User: The target is a Gcp-like domain-containing protein from the Patescibacteria group.

Target sequence: MFLLINTAEKGQVELALFDAERLEQKKYPAENRDVLTSVDDFLSSLGTSKDNIQGVMVVVGAGGFTSTRIATTIANGFAYARAIPVMGISIDQVPEAQKLIPALLFRPRGQYVSATYSGEPNIGKIEK

Starting minibinder: SFAGNLVLIQRIVFATVKANSGLSDEEQVRRASERVGEAVGGLDEDENMLLELFIRLAYILNR

In silico complex, binder last:
Amino acid sequence: MFLLINTAEKGQVELALFDAERLEQKKYPAENRDVLTSVDDFLSSLGTSKDNIQGVMVVVGAGGFTSTRIATTIANGFAYARAIPVMGISIDQVPEAQKLIPALLFRPRGQYVSATYSGEPNIGKIEK
Amino acid sequence: SFAGNLVLIQRIVFATVKANSGLSDEEQVRRASERVGEAVGGLDEDENMLLELFIRLAYILNR
């Protein structure tokens, strides 16, 4: 099974658990500090062991800079802890997530997603 | 920076959490934050929030 983390919409996180044939999706009302709890609750609600996650997709380039950094931190942490691939996808690619499974599986373990990848160096954002 | 030290931070956090698996998540946050601060230094407020988040993830995944 594969996990998608999408924080592109303000005040919520959208989570999907899927393989090539099936996709379960849920939206959680979430502030930034709630995103990790929402991920844990989502996997528990579907009866899915965290050991069954074979790869992670995370939406970049569409949400706020801080929320994107939170989502990528969680995705990278899963990738490190389970030695599984992780990749960033655009918001426009979310409907195609099941078709992106082969691309995710080609990613070498130990390659992580950078939050700055999402916008490429963007001038004018204030992070402080 | 958090991003520039991601692999080092991940290694320190998971090693610390594993070594102290009997402690609460709050104590894990305190200890691992201290260890990262000693090794990396100079994390800003937003980066420390990401660090805490990552430590809590490590706790969840290692229990």
């Amino acid at each position: 099974m594969f996990l998608l983390i999408n924080t592109a919409e303000k005040g919520q996180v959208e989570l999907a658990l899927f393989d090539a044939e099936r996709l379960e999706q849920k939206k959680y009302p979430a502030e930034n500090r709630d995103v990790l709890t929402s991920v844990d609750d989502f996997l528990s609600s579907l009866g899915t062991s965290k050991d069954n996650i074979q790869g992670v997709m995370v939406v970049v380039g569409a949400g706020g800079f801080t929320s994107t950094r939170i989502a990528t931190t969680i995705a990278n942490g899963f990738a490190y802890a389970r030695a599984i691939p992780v990749m960033g996808i655009s918001i426009d690619q979310v409907p195609e997530a099941q078709k992106l499974i082969p691309a995710l599986l080609f990613r070498p373990r130990g390659q992580y997603v950078s939050a700055t990848y999402s916008g490429e160096p963007n001038i004018g954002k204030i992070e402080k | 920076s958090f991003a520039g030290n991601l692999v080092l931070i991940q290694r320190i956090v998971f090693a610390t959490v594993k070594a102290n698996s009997g402690l609460s998540d709050e104590e894990q946050v305190r200890r691992a934050s201290e260890r990262v601060g000693e090794a990396v230094g100079g994390l800003d407020e937003d980066e420390n929030m990401l660090l805490e988040l990552f430590i809590r993830l490590a706790y969840i995944l290692n229990r």

Model: All structures and binding effects discussed here are predicted, and none is measured.

User: What does L6F do in the binder's first helix?

Model: L6F lowers predicted affinity. Phenylalanine touches target Asn76 and Tyr112 just as leucine does, but binder Phe2 loses contact with target Thr73. The larger ring may disturb nearby packing. The starting design remains the parent.

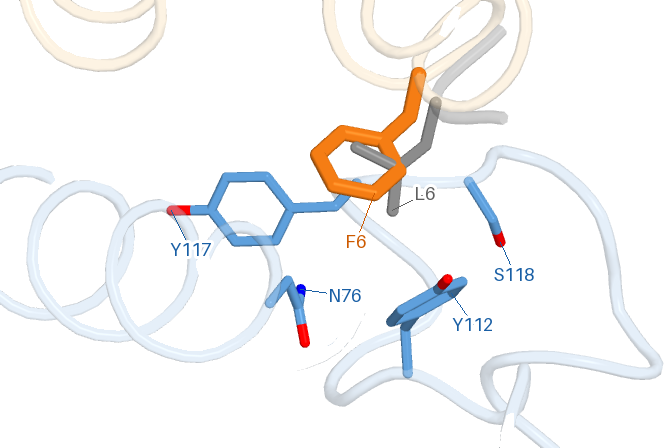
L6F with target Asn76, Tyr112, Tyr117 and Ser118, showing the old side chain in gray, the new one in orange and target residues in blue. These views use one predicted model apiece and draw its polar contacts as dashes; some don't hold up in repeat predictions, and the text doesn't count them.

User: What about A3E, in the binder's opening loop?

Model: With A3E, predicted affinity increases greatly. Ala3 has no steady target contact, whereas Glu3 forms a salt bridge with target Arg69, as binder Glu47 now does too. This charge pairing appears to outweigh the loss of binder Leu53's contact with target Leu36 and binder Arg63's salt bridge to target Asp40. This variant becomes the parent.

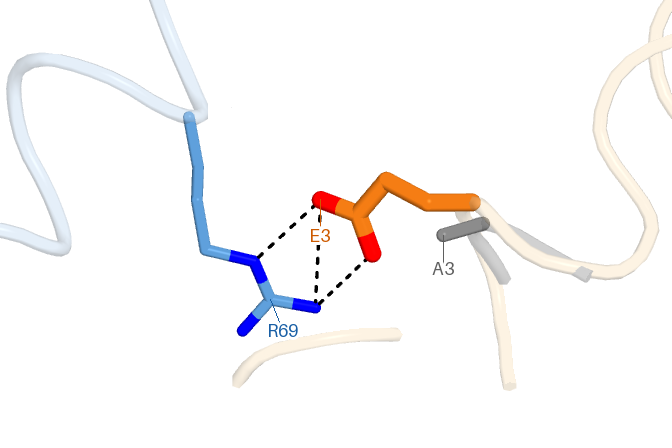
A3E beside target Arg69.

User: How does L57M fare in the third helix?

Model: L57M is disfavored by the calculation. Methionine keeps leucine's contacts with target Leu36, Ile74, Gly77 and Phe78, and binder Arg63 regains its bridge to target Asp40. The contacts do not explain the decline, though flexible methionine may cost more to hold in place.

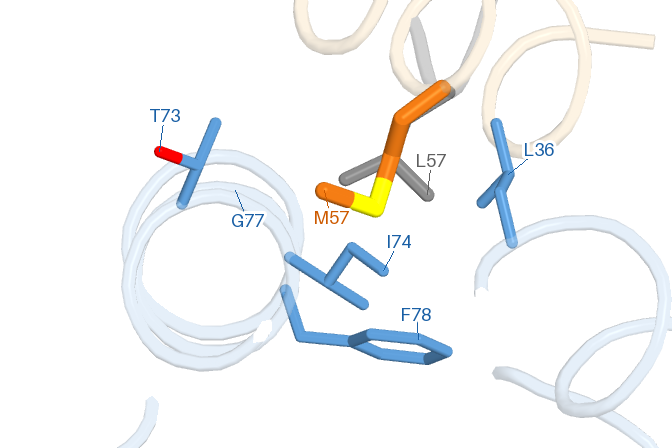
L57M among target Leu36, Thr73, Ile74, Gly77 and Phe78.

User: And L6F, with Glu3 in place?

Model: L6F is again inferior by the score. The ring retains target Asn76 and Tyr112 but misses Ile126, which Leu6 reaches in this parent. Leucine's shape seems to fit better.

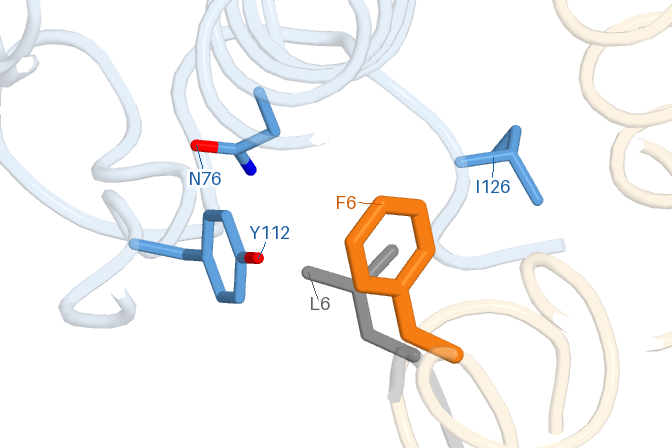
L6F near target Asn76, Tyr112 and Ile126.

User: What happens with L50Q?

Model: L50Q is predicted to weaken binding sharply. Binder Leu50, in the third helix, rests against target Arg69 and Ile70. Glutamine gives up Ile70 and hydrogen-bonds to target Thr73. Binder Glu3 and Glu47 lose their bridges to Arg69, and binder Phe2 leaves Thr73, suggesting that leucine supports this whole region.

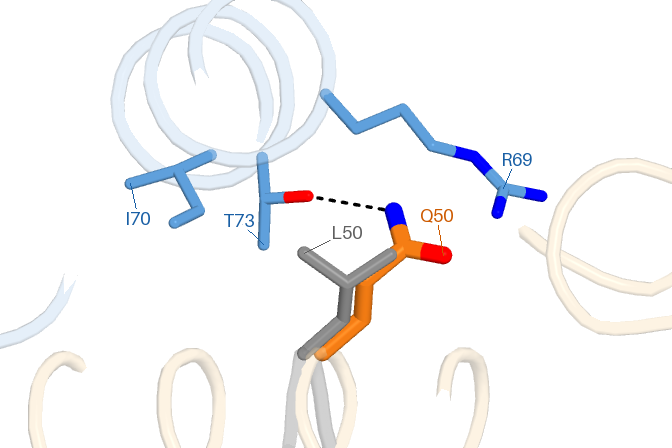
L50Q with target Arg69, Ile70 and Thr73.

User: What does L6A change?

Model: Predicted affinity decreases with L6A. Leucine touches target Asn76, Tyr112 and Ile126, while alanine, probably too short, makes no steady contact. The returning bridge from binder Arg63 to target Asp40 apparently cannot compensate.

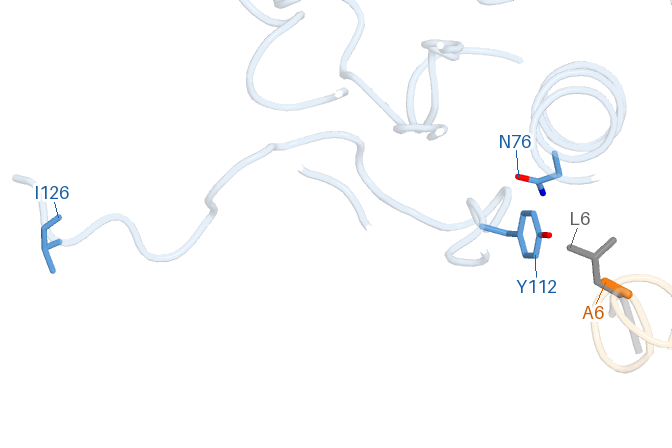
L6A alongside target Asn76, Tyr112 and Ile126.

User: How about L53T, in the third helix?

Model: L53T is favored by the calculation. Threonine keeps leucine's contacts with target Ile70 and Ile74 and exchanges Thr73 for Leu36. Elsewhere, binder Val7 meets target Tyr112, and binder Asp46 hydrogen-bonds to target Thr66. A smaller side chain may let the helices settle more comfortably. The parent now carries A3E and L53T.

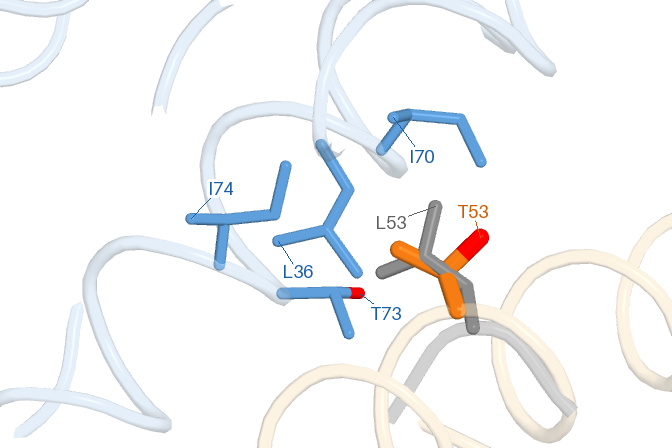
L53T among target Leu36, Ile70, Thr73 and Ile74.

User: What is the effect of Q10F, in the first helix?

Model: Q10F leaves predicted affinity about the same. Gln10 lies against target Tyr80, and phenylalanine reaches Asn76 and Gly77 as well. Binder Phe54 loses target Thr73, however, which may offset the gain. The edit is not kept.

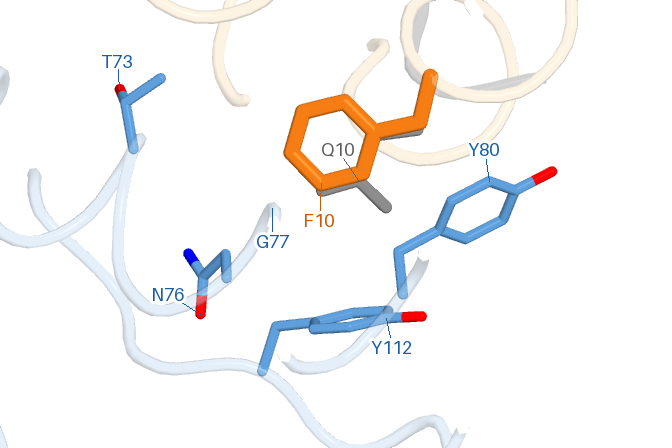
Q10F with target Thr73, Asn76, Gly77, Tyr80 and Tyr112.

User: And V7P?

Model: The modelled interface deteriorates with V7P. Valine touches target Tyr112, but proline has no steady partner, and binder Leu6 loses Tyr112 too, although binder Leu61 gains target Ala81. Proline lacks a backbone amide hydrogen and may distort the first helix.

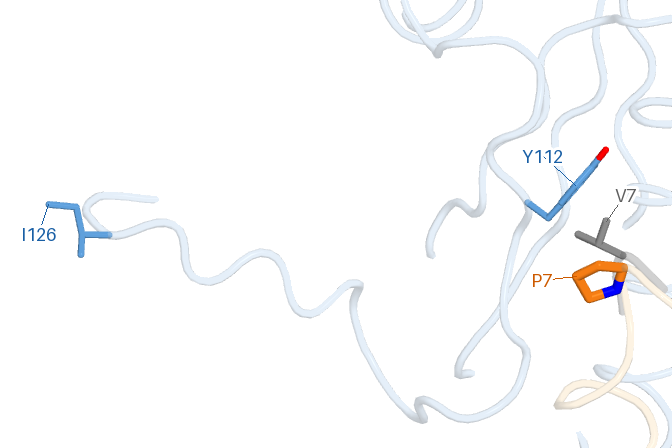
V7P near target Tyr112 and Ile126.

User: What does Q10D do?

Model: Q10D is strongly disfavored by the calculation. Aspartate keeps target Tyr80 and adds a hydrogen bond to Tyr112, while binder Leu61 gains target Ala81. Yet binder Leu6 loses target Asn76, and binder Val7 loses Tyr112. A short polar side chain may unsettle this helix's packing.

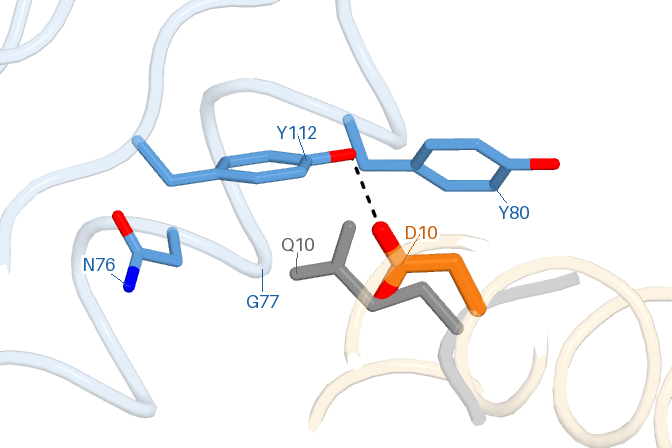
Q10D beside target Asn76, Gly77, Tyr80 and Tyr112.

User: How does M49Q compare?

Model: M49Q is roughly level with the parent by the score and is not kept. Either side chain reaches target Ile70 from the third helix, though the variant lacks the hydrogen bond between binder Asp46 and target Thr66. Glutamine's similar length may be enough here.

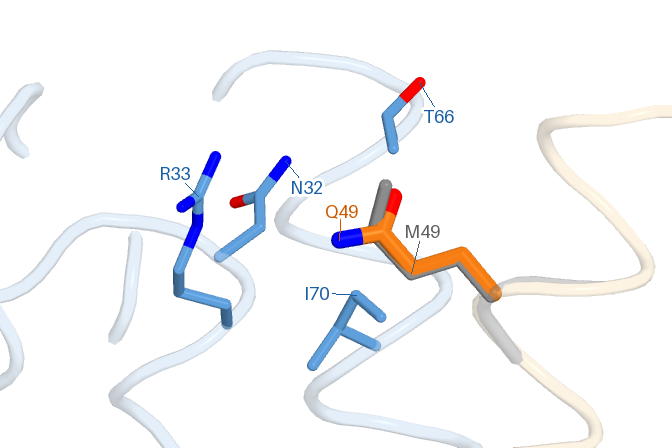
M49Q with target Asn32, Arg33, Thr66 and Ile70.

User: What about L50Q on the parent with Thr53?

Model: L50Q decreases predicted affinity here too. Glutamine stays against target Arg69 and hydrogen-bonds to it and to Thr73, but drops Ile70, and binder Leu6 loses target Asn76. Hydrogen bonds seem a poor trade for leucine's nonpolar contact, perhaps because the amide must shed water to make them.

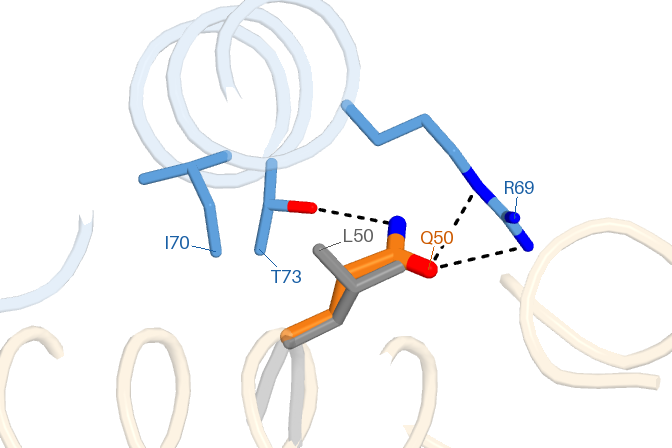
L50Q beside target Arg69, Ile70 and Thr73.

User: What happens with L6Y?

Model: L6Y is far inferior by the score. Tyrosine preserves the contacts with target Asn76 and Tyr112 and hydrogen-bonds to the backbone of target Gly77, but binder Val7 loses Tyr112. As with phenylalanine, the ring may be too bulky for this spot.

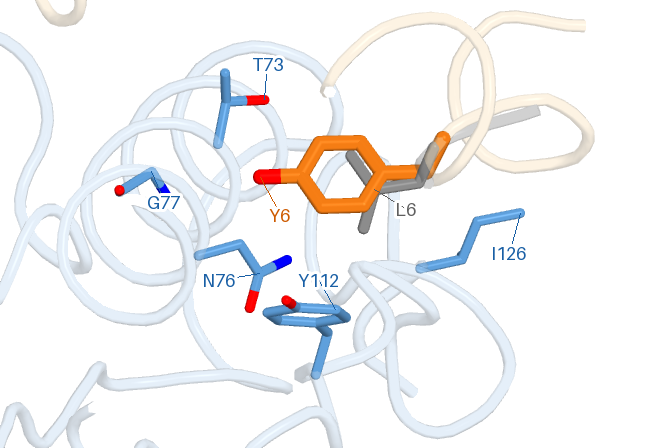
L6Y among target Thr73, Asn76, Gly77, Tyr112 and Ile126.

User: And L50T?

Model: Predicted affinity falls steeply with L50T. Threonine retains target Arg69 but touches Thr73 in place of Ile70. Binder Leu6, Asp46 and Glu47 also lose their respective links to target Asn76, Thr66 and Arg69. Like glutamine, threonine seems unable to supply the nonpolar reach to Ile70.

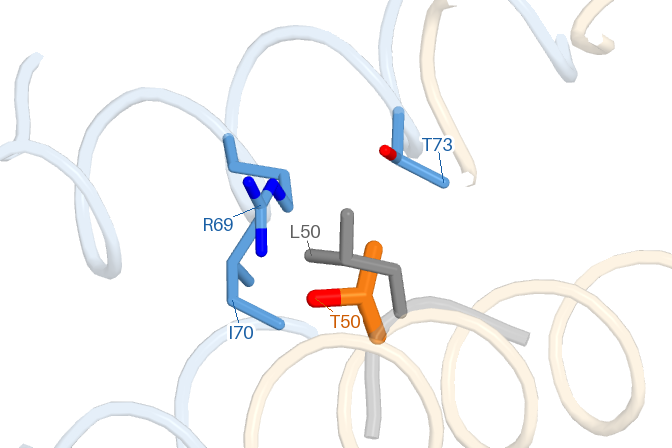
L50T near target Arg69, Ile70 and Thr73.

User: How does Q10N fare?

Model: Q10N is predicted to weaken binding greatly. Asparagine still touches target Tyr80, but the shifts seen with aspartate recur: binder Leu6 and Val7 lose target Asn76 and Tyr112 respectively, while binder Leu61 gains target Ala81. Since asparagine is neutral and phenylalanine is tolerated, short length or poor helix preference is a likelier cause than charge.

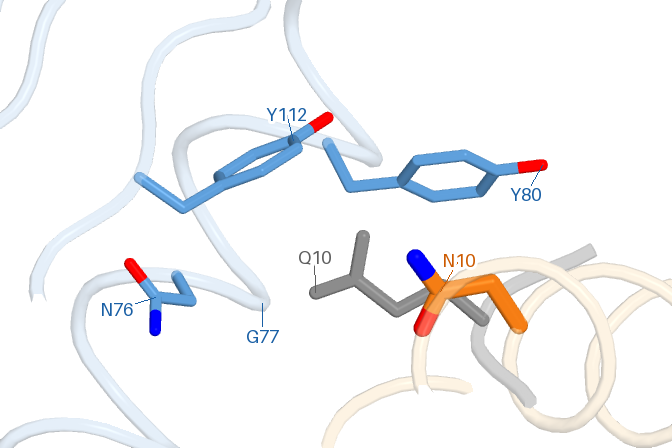
Q10N with target Asn76, Gly77, Tyr80 and Tyr112.

User: What about F2Q, in the opening loop?

Model: F2Q is heavily disfavored by the calculation. Phe2 sits against target Thr73 in the parent, but the variant cannot be placed reliably on the target, so its contacts are unknown. The ring may help anchor the loop.

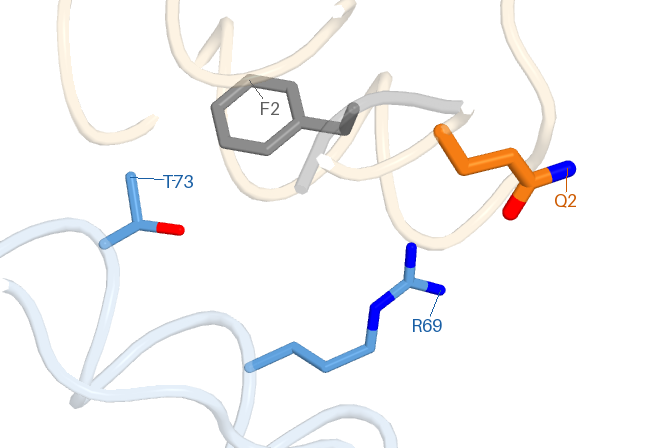
F2Q laid onto the parent's pose, with target Arg69 and Thr73.

User: What does F54L do in the third helix?

Model: The modelled interface improves with F54L. Phenylalanine presses against target Thr73 and Gly77, which leucine only grazes. Binder Gln10 now hydrogen-bonds to the Gly77 backbone and binder Phe14 also reaches that glycine, while binder Asp46 loses its bond to target Thr66. Removing bulk may let the first helix approach more closely. The edit is kept.

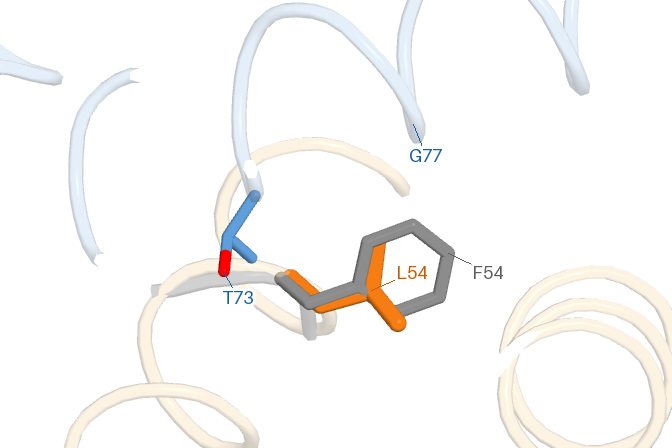
F54L beside target Thr73 and Gly77.

User: Which design is best overall?

Model: The variant combining A3E, L53T and F54L is far superior to the start by the score, and its interface is predicted with confidence.

Final sequence: SFEGNLVLIQRIVFATVKANSGLSDEEQVRRASERVGEAVGGLDEDENMLLETLIRLAYILNR

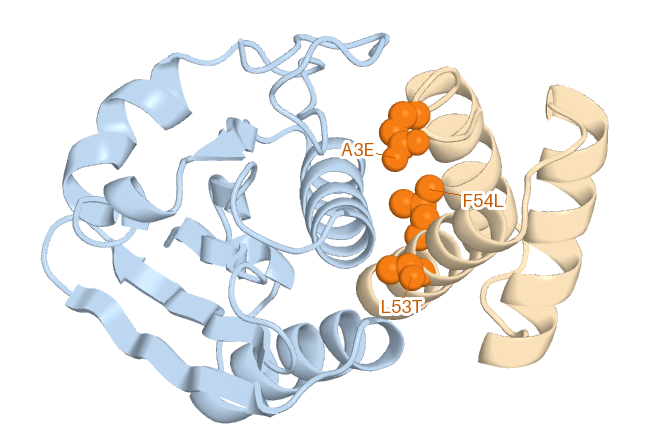
The final complex, with the target in pale blue, the binder in pale orange and side chains that differ from the start as orange spheres.

User: What does this target want from a binder?

Model: The predictions favor a largely nonpolar face with an acidic partner for target Arg69, supplied by binder Glu3. Beside it, they prefer phenylalanine to glutamine at binder position 2, against target Thr73.

In the first helix, they favor Leu6 against target Asn76 and Tyr112, Val7 against Tyr112, and Gln10 against target Tyr80, where phenylalanine is tolerated.

In the third helix, they favor Leu50 across target Arg69 and Ile70, Leu57 in the hydrophobic patch of target Leu36, Ile74 and Phe78, and the smaller Thr53 and Leu54. Binder position 49 accepts methionine or glutamine. Binder Phe14, Ile60 and Leu61 also carry the interface, though no variant tests them.

The predictions argue against aromatic rings or alanine at binder position 6, proline at 7, short polar residues at 10, polar residues at 50 and methionine at 57. They generally favor preserving well-fitted nonpolar contacts over trading them for a new hydrogen bond.